The target is a DUF2470 domain-containing protein from fabids.

Target sequence: MVYSSSTVLLKEEYQTAKVDLIAQFAKPVASHMNRDHAEDTRLIVQHSTSIPVDSAYMMDLDSLGFNVKAAYQGKTYKLRIPFPRRAEDRKDLKTLIVEMLRPGKCQKMEPHM

Starting binder sequence: MIKLIVILSGDRIRLQIILENGDDSKIIVVTFRTYEPKEDNRENVLKIFKFIADDLSDEEADTLKKILLAAIQ

A model of the two together, with the target as the first chain:
């Protein structure tokens, strides 16, 4: 007797595969950022939220952003920081992180007045 | 008690959720942007919800889900 139920599994596999494009290296990247780039993470959070957090720990990341636990004024904050666009691969993650570190026109500037 | 603060700054939306219980408070800050593909906005809302759902009761989570989905229309 032969039967097939692959049509239902195909829909779930398609959705899962699409969602997981970044998942395979999210943990190693977050661990690397926390071990070697904690100040960078803090600065990105400050730039994105205008909250001058004292420290920041990258909890995880995905193709659209990353999740942070931060300390500010004796309290623990949970923050979600969006990427400016979807990351398609690991190279995009590096590019996006570097871009988010740059002090664009939104960076605090020394007042001339 | 839940306080929800919505701050609009250019093309970014910031949601600040303050969960207070006496002297304890939990502060959740979500910043997101309008993405060009609308499906990315909805996917980001699901990521936000997954990130914070464990901090909320079922009723609080349902309320927040409705607010987040309305914000990305």
């Amino acid at each position: 007797m032969v039967y097939s139920s692959s049509t239902v599994l195909l829909k779930e596999e398609y959705q899962t595969a699409k969602v997981d494009l970044i998942a395979q290296f999210a943990k190693p990247v977050a661990s690397h950022m926390n071990r070697d780039h904690a100040e960078d993470t803090r600065l990105i959070v400050q730039h994105s939220t205008s909250i001058p957090v004292d420290s920041a720990y990258m909890m995880d990341l995905d193709s659209l952003g990353f999740n942070v636990k931060a300390a500010y004024q004796g309290k623990t904050y949970k923050l979600r920081i969006p990427f400016p666009r979807r990351a398609e691969d690991r190279k995009d993650l590096k590019t996006l992180i570097v871009e988010m570190l740059r002090p664009g026109k939104c960076q605090k500037m020394e007042p001339h007045m | 008690m839940i306080k929800l603060i919505v701050i609009l700054s250019g093309d970014r939306i910031r949601l600040q959720i303050i969960l207070e219980n006496g002297d304890d408070s939990k502060i959740i800050v979500v910043t997101f942007r309008t993405y060009e593909p609308k499906e990315d906005n909805r996917e980001n809302v699901l990521k936000i919800f997954k990130f914070i759902a464990d901090d909320l009761s079922d009723e609080e989570a349902d309320t927040l889900k409705k607010i987040l989905l309305a914000a990305i229309q």

All structures and binding effects here are computed estimates that experiments would need to confirm.

If the starting binder, the first template, is given I28R/F32H/E39L/N44S, it is predicted to bind the target far worse. Binder Asn44 originally hydrogen-bonds to target Arg80, while the other three residues make little or no contact. The variant cannot be placed reliably on the target, so the cause is unresolved.

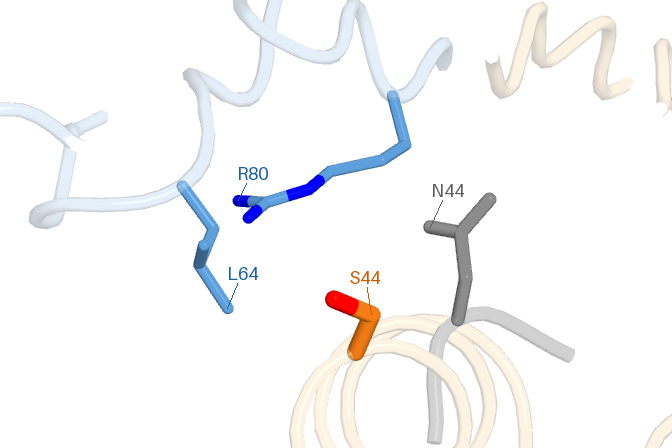
N44S near target Leu64 and Arg80, with the old side chain gray, the new one orange and target residues blue. Throughout, dashed lines are the polar contacts of just the one model drawn; a bond that most other predictions lack is treated as absent in the text.

The I28E/T31L/Y35L/N44I variant is expected to bind far worse. In the template, Thr31 pairs its backbone with target Arg80, and Tyr35 hydrogen-bonds to the backbone of target Leu64 and Phe83. No dependable complex emerges, and no single mutation can be blamed.

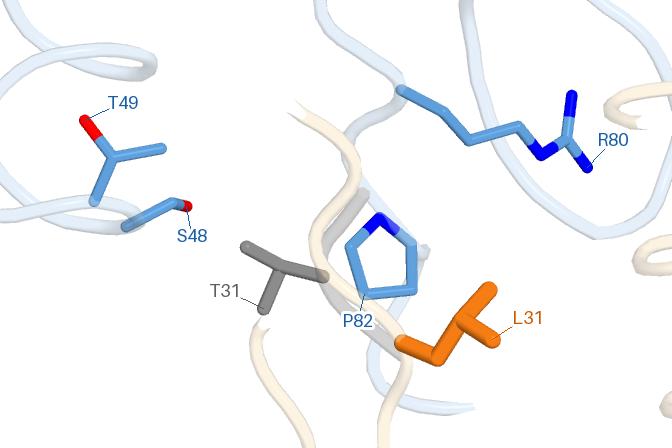
T31L, laid onto the template's pose, near target Ser48, Thr49, Arg80 and Pro82.

If Y35F is made, binding is predicted to be comparable. Without its hydroxyl, this binder loop residue loses both hydrogen bonds, but the ring stays against target Leu64 and Arg85 and adds Pro82. The hydroxyl appears dispensable, and the template is unchanged.

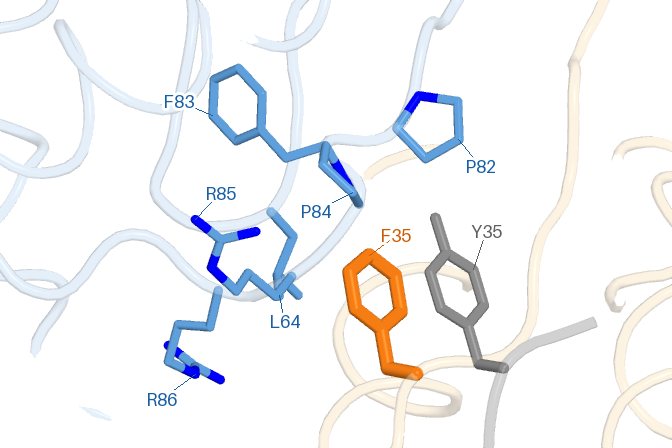
Y35F near target Leu64, Pro82, Phe83 and Arg85.

For predicted binding, K47R is strongly beneficial, and it enters the template. Lys47, in the binder's first helix, lies against target Asp62 and Arg80. Arginine keeps the Asp62 contact, forms a salt bridge with target Asp20 and hydrogen-bonds to the backbone of target Lys18. Its longer reach and broad charged group plausibly suit this acidic patch. The binder also shifts, linking its Ser25 to target Thr76 and its Arg42 to target Glu13.

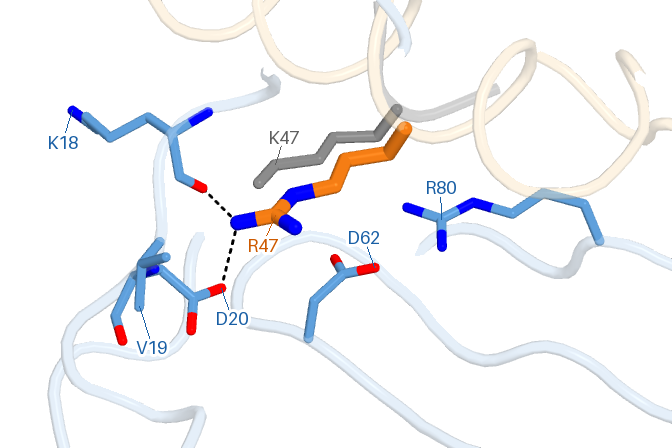
K47R, with the old binder laid onto the new pose, near target Lys18, Asp20 and Asp62.

Given S9I/R12Y/T31I/N44A, the binder is predicted to bind better, and all four mutations are carried forward. Tyr12, on its second strand, gains contact with target Pro82. Ile31, on its third, keeps the backbone pairing and Pro82 contact and adds target Thr49. Binder Ala44 gives up the hydrogen bond to Arg80, and Ile9 makes no lasting contact. Added nonpolar packing around Pro82 may explain the gain, although the binder also moves.

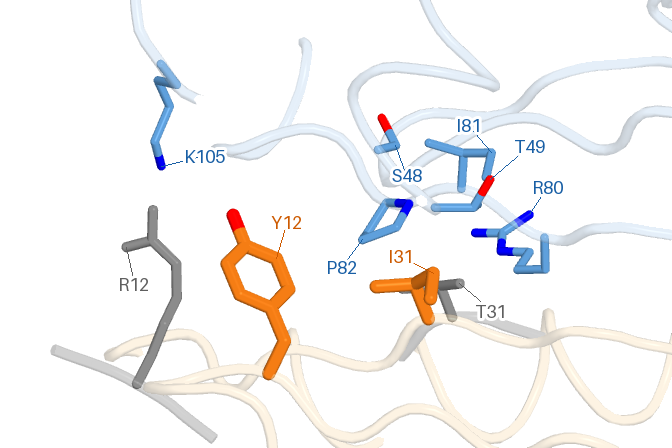
T31I and R12Y near target Thr49, Arg80 and Pro82.

The Y12F/R14T/I31R/D62A variant is expected to bind far worse. Shortening binder Arg14 removes a hydrogen bond to the backbone of target Thr49 and contact with Ile51, while binder Phe12 only grazes Pro82. Binder Arg31 trades Thr49 packing for a hydrogen bond to target Ser48, and Ala62 adds little. These losses may act together.

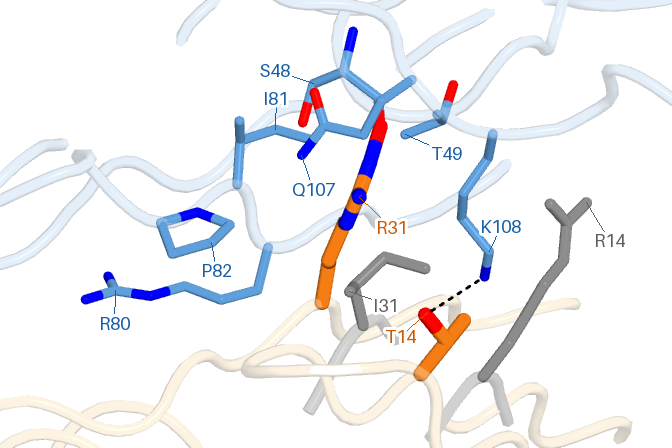
I31R and R14T near target Ser48, Thr49 and Pro82.

If E43T is made, computed binding is far poorer. Glu43, in the binder's first helix, forms a salt bridge with target Arg86, hydrogen-bonds to Ser63 and rests against Leu64. Threonine is presumably too short, and lacks the charge, to replace these interactions, and the variant has no reliable binding orientation.

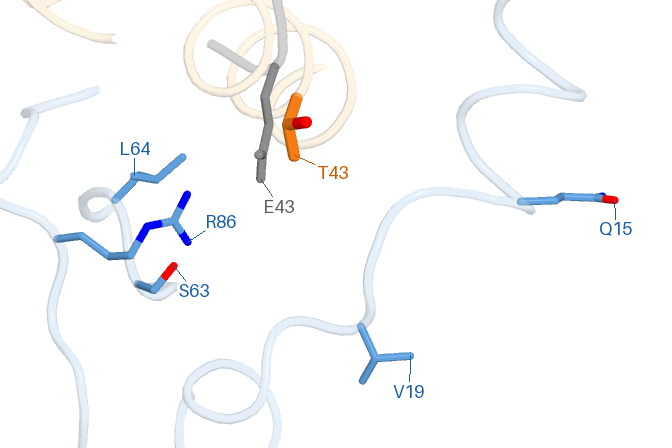
E43T near target Ser63, Leu64 and Arg86.

As far as predicted binding goes, V29I/V30G/R33P/E43Y is strongly detrimental. Binder Tyr43 finds new contacts, including a hydrogen bond to target Asp20, but forfeits the Arg86 salt bridge. Binder Gly30 largely loses target Arg80, and Pro33 loses target Pro84. The result fits a need for Glu43 without isolating it.

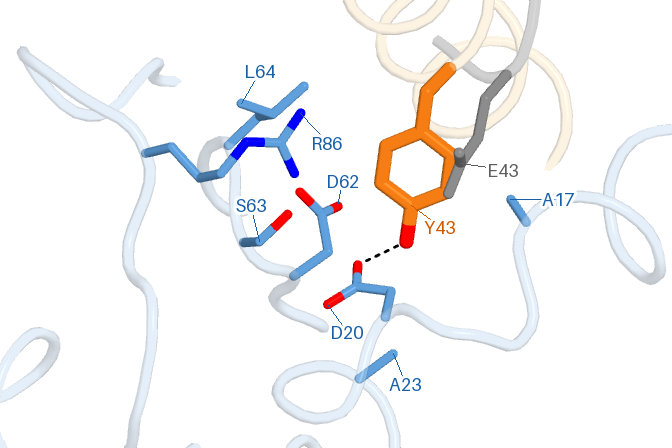
E43Y near target Asp20, Asp62, Leu64 and Arg86.

If the binder is given V29I alone, it is expected to bind no differently. Both residues lie against target Tyr77 and Leu79 and pair through the backbone with Lys78 and Arg80. The extra methyl group seems tolerated, making it an unlikely sole cause of the preceding loss. The template keeps valine.

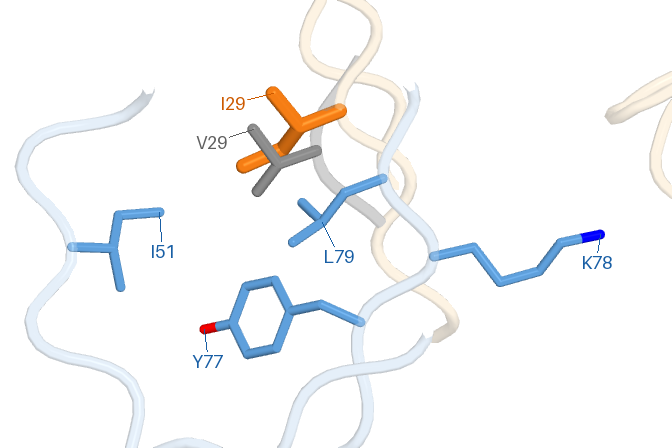
V29I near target Tyr77, Lys78 and Leu79.

The I27A/R47L/D62Y/K65F variant is predicted to bind worse. Binder Arg47 forms a salt bridge with target Asp62 in this template, whereas leucine offers only packing against Asp62 and Leu64. Binder Ala27 loses backbone pairing with target Thr76, and binder positions 62 and 65 remain off the interface. Either lost polar interaction could contribute.

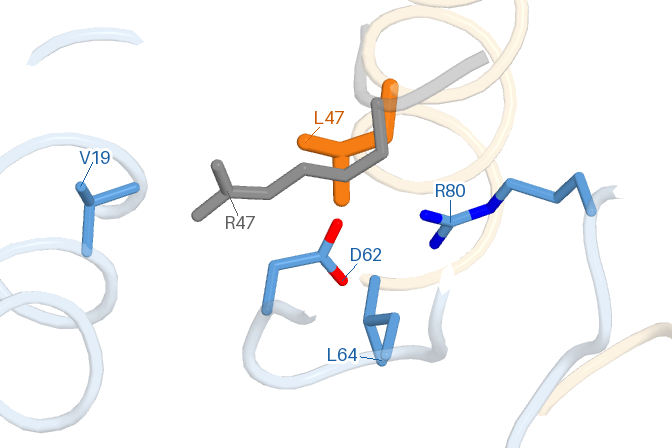
R47L near target Asp62 and Leu64.

If R33Q/L46F/R47Y/F51Y is made, binding is expected to be comparable, so the template stands. Binder Tyr47 exchanges the salt bridge for a hydrogen bond to target Asp20. Binder Gln33 and Tyr51 gain hydrogen bonds to the target backbone at Pro84 and Val68, respectively, but Tyr51 leaves target Met59 and Arg80. Binder Phe46 makes only glancing contact. Gains and losses may cancel.

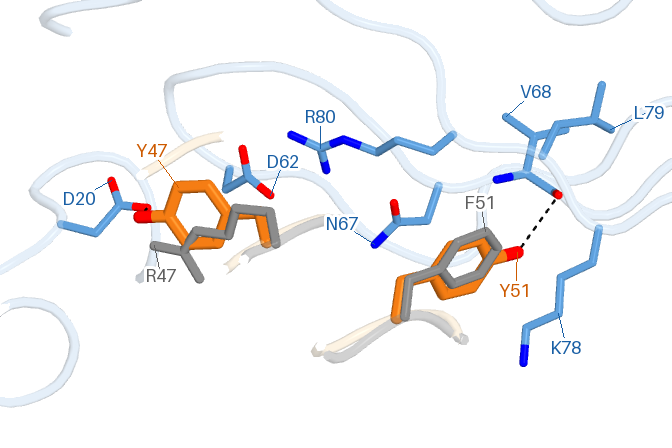
F51Y and R47Y near target Asp20, Asp62, Val68 and Lys78.

For binding, K26L is predicted to be neutral and is not kept. Lys26, on the binder's third strand, only brushes target Thr76, whereas leucine settles against both Thr76 and Lys78. This added contact brings no evident benefit.

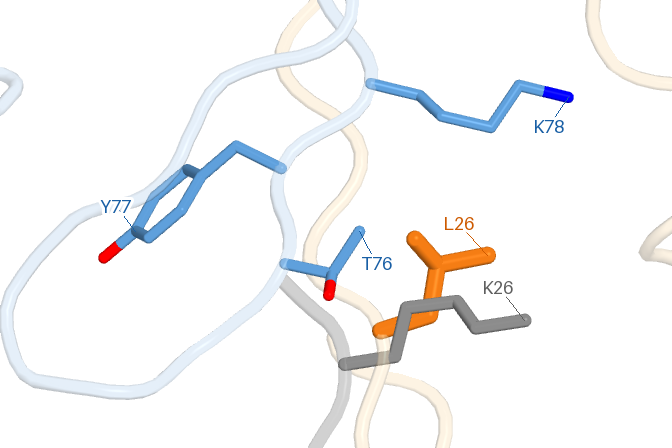
K26L near target Thr76, Tyr77 and Lys78.

Given Y12R/R42Y/F51R/L69T, the binder is expected to bind far worse. Its Phe51 ordinarily sits among target Met59, Asn67, Lys78, Leu79 and Arg80, and its Tyr12 covers Pro82; the other two positions lack stable contacts. Arginine at 51 would bring positive charge beside two basic residues, a plausible penalty, but there is no trustworthy complex to confirm it.

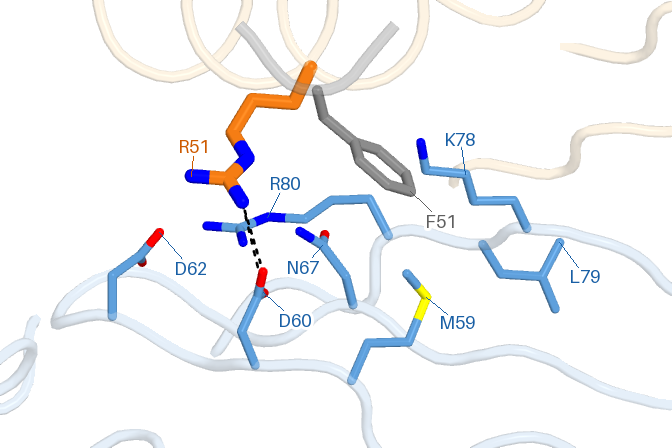
F51R near target Met59, Asn67, Lys78 and Arg80.

The I27H/V29D/I48D/K65N variant is predicted to bind far worse and cannot be positioned with confidence. Binder Ile27 and Val29 pair with the target strand and between them cover its Tyr77 and Leu79, while Ile48 and Lys65 make little or no contact. Polar replacements may spoil this nonpolar packing, and aspartate generally suits strands poorly.

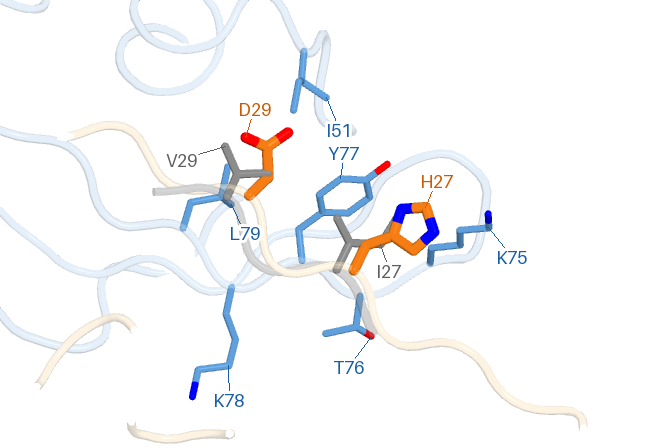
V29D and I27H, laid onto the template's pose, near target Tyr77, Lys78 and Leu79.

If I28M/V29I/R33P/I48F is made, binding is predicted to be better, and this variant becomes the template. Binder Ile48 scarcely reaches target Arg80, but phenylalanine spreads across Lys78, Leu79 and Arg80. The binder shifts, bringing its Ile52 against Lys78 too. Its Met28 and Ile29 retain the earlier contacts, and Pro33 keeps target Pro82 but loses Pro84. The new ring is the most plausible contributor, though it is not tested alone.

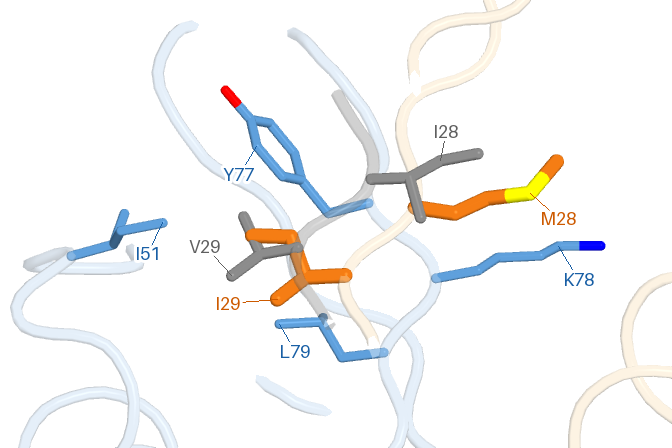
V29I and I28M near target Tyr77, Lys78 and Leu79.

As far as predicted binding goes, R42K/A44S/K50E/K65A is neutral, leaving the template in place. Binder Lys42 loses the salt bridge to target Glu13, while Ser44 gains a hydrogen bond to target Arg80, possibly in compensation. Binder Glu50 stays clear of the target, and Ala65 only skims target Leu10.

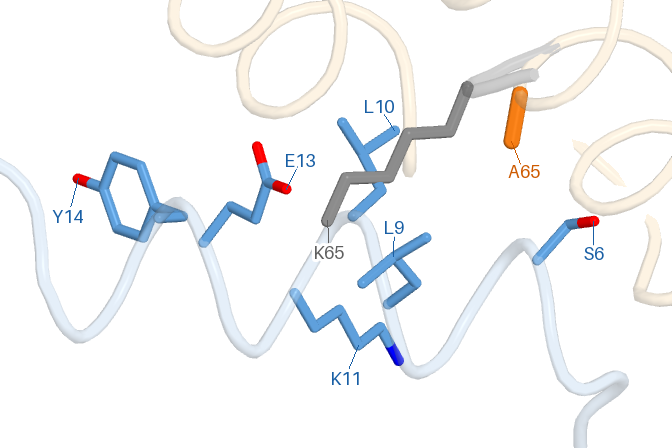
K65A near target Leu10 and Tyr14.

If the binder is given L46F, it is expected to bind no differently. Its Leu46 has no stable contact, whereas phenylalanine reaches target Leu9 and Glu13. Packing at this edge appears to add little, and the mutation is dropped.

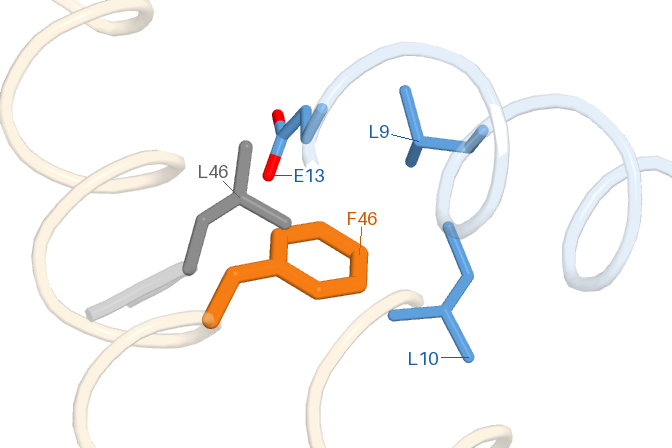
L46F near target Leu9, Leu10 and Glu13.

The D58E variant is predicted to bind about equally and is not retained. The mutation preserves the charge at a position in the binder's second helix where neither side chain engages the target.

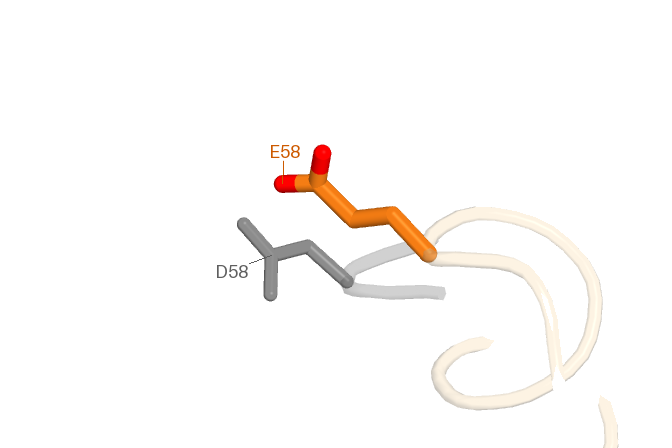
D58E, with no target residue close enough to be drawn.

The best design is the template produced by I28M/V29I/R33P/I48F, which also carries K47R and S9I/R12Y/T31I/N44A. It is predicted to bind far better than the starting binder, with a confidently modelled interface.

Final binder sequence: MIKLIVILIGDYIRLQIILENGDDSKIMIVIFPTYEPKEDNREAVLRFFKFIADDLSDEEADTLKKILLAAIQ

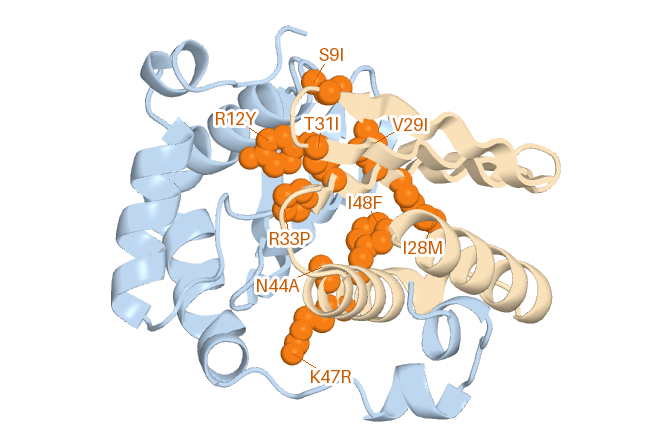
The final complex, with the target pale blue, the binder pale orange and side chains that differ from the start as orange spheres.

The predictions favor a binder strand that pairs with the backbone of target Lys78 and Arg80, using branched nonpolar residues at 27, 29 and 31 to cover target Tyr77, Leu79 and Pro82. Binder Tyr12 and Arg14 flank this strand, reaching target Pro82 and Thr49. In the binder's first helix, the favored pattern is aromatic rings at 48 and 51 against the target strand, Glu43 facing target Arg86, and arginine at 47 beside target Asp20 and Asp62. Binder positions 43 and 47 have the clearest support, since single mutations isolate them. Binder Asp40 and Asp55 add salt bridges to target Arg86 and Lys78, but their importance is untested.

The predictions argue against replacing binder Glu43 and, less certainly because the mutations come in groups, against charged residues at 29, 31, 48 or 51, a short side chain at 14, or leucine at 47. Extra nonpolar contact at binder positions 26 and 46 is expected to make little difference.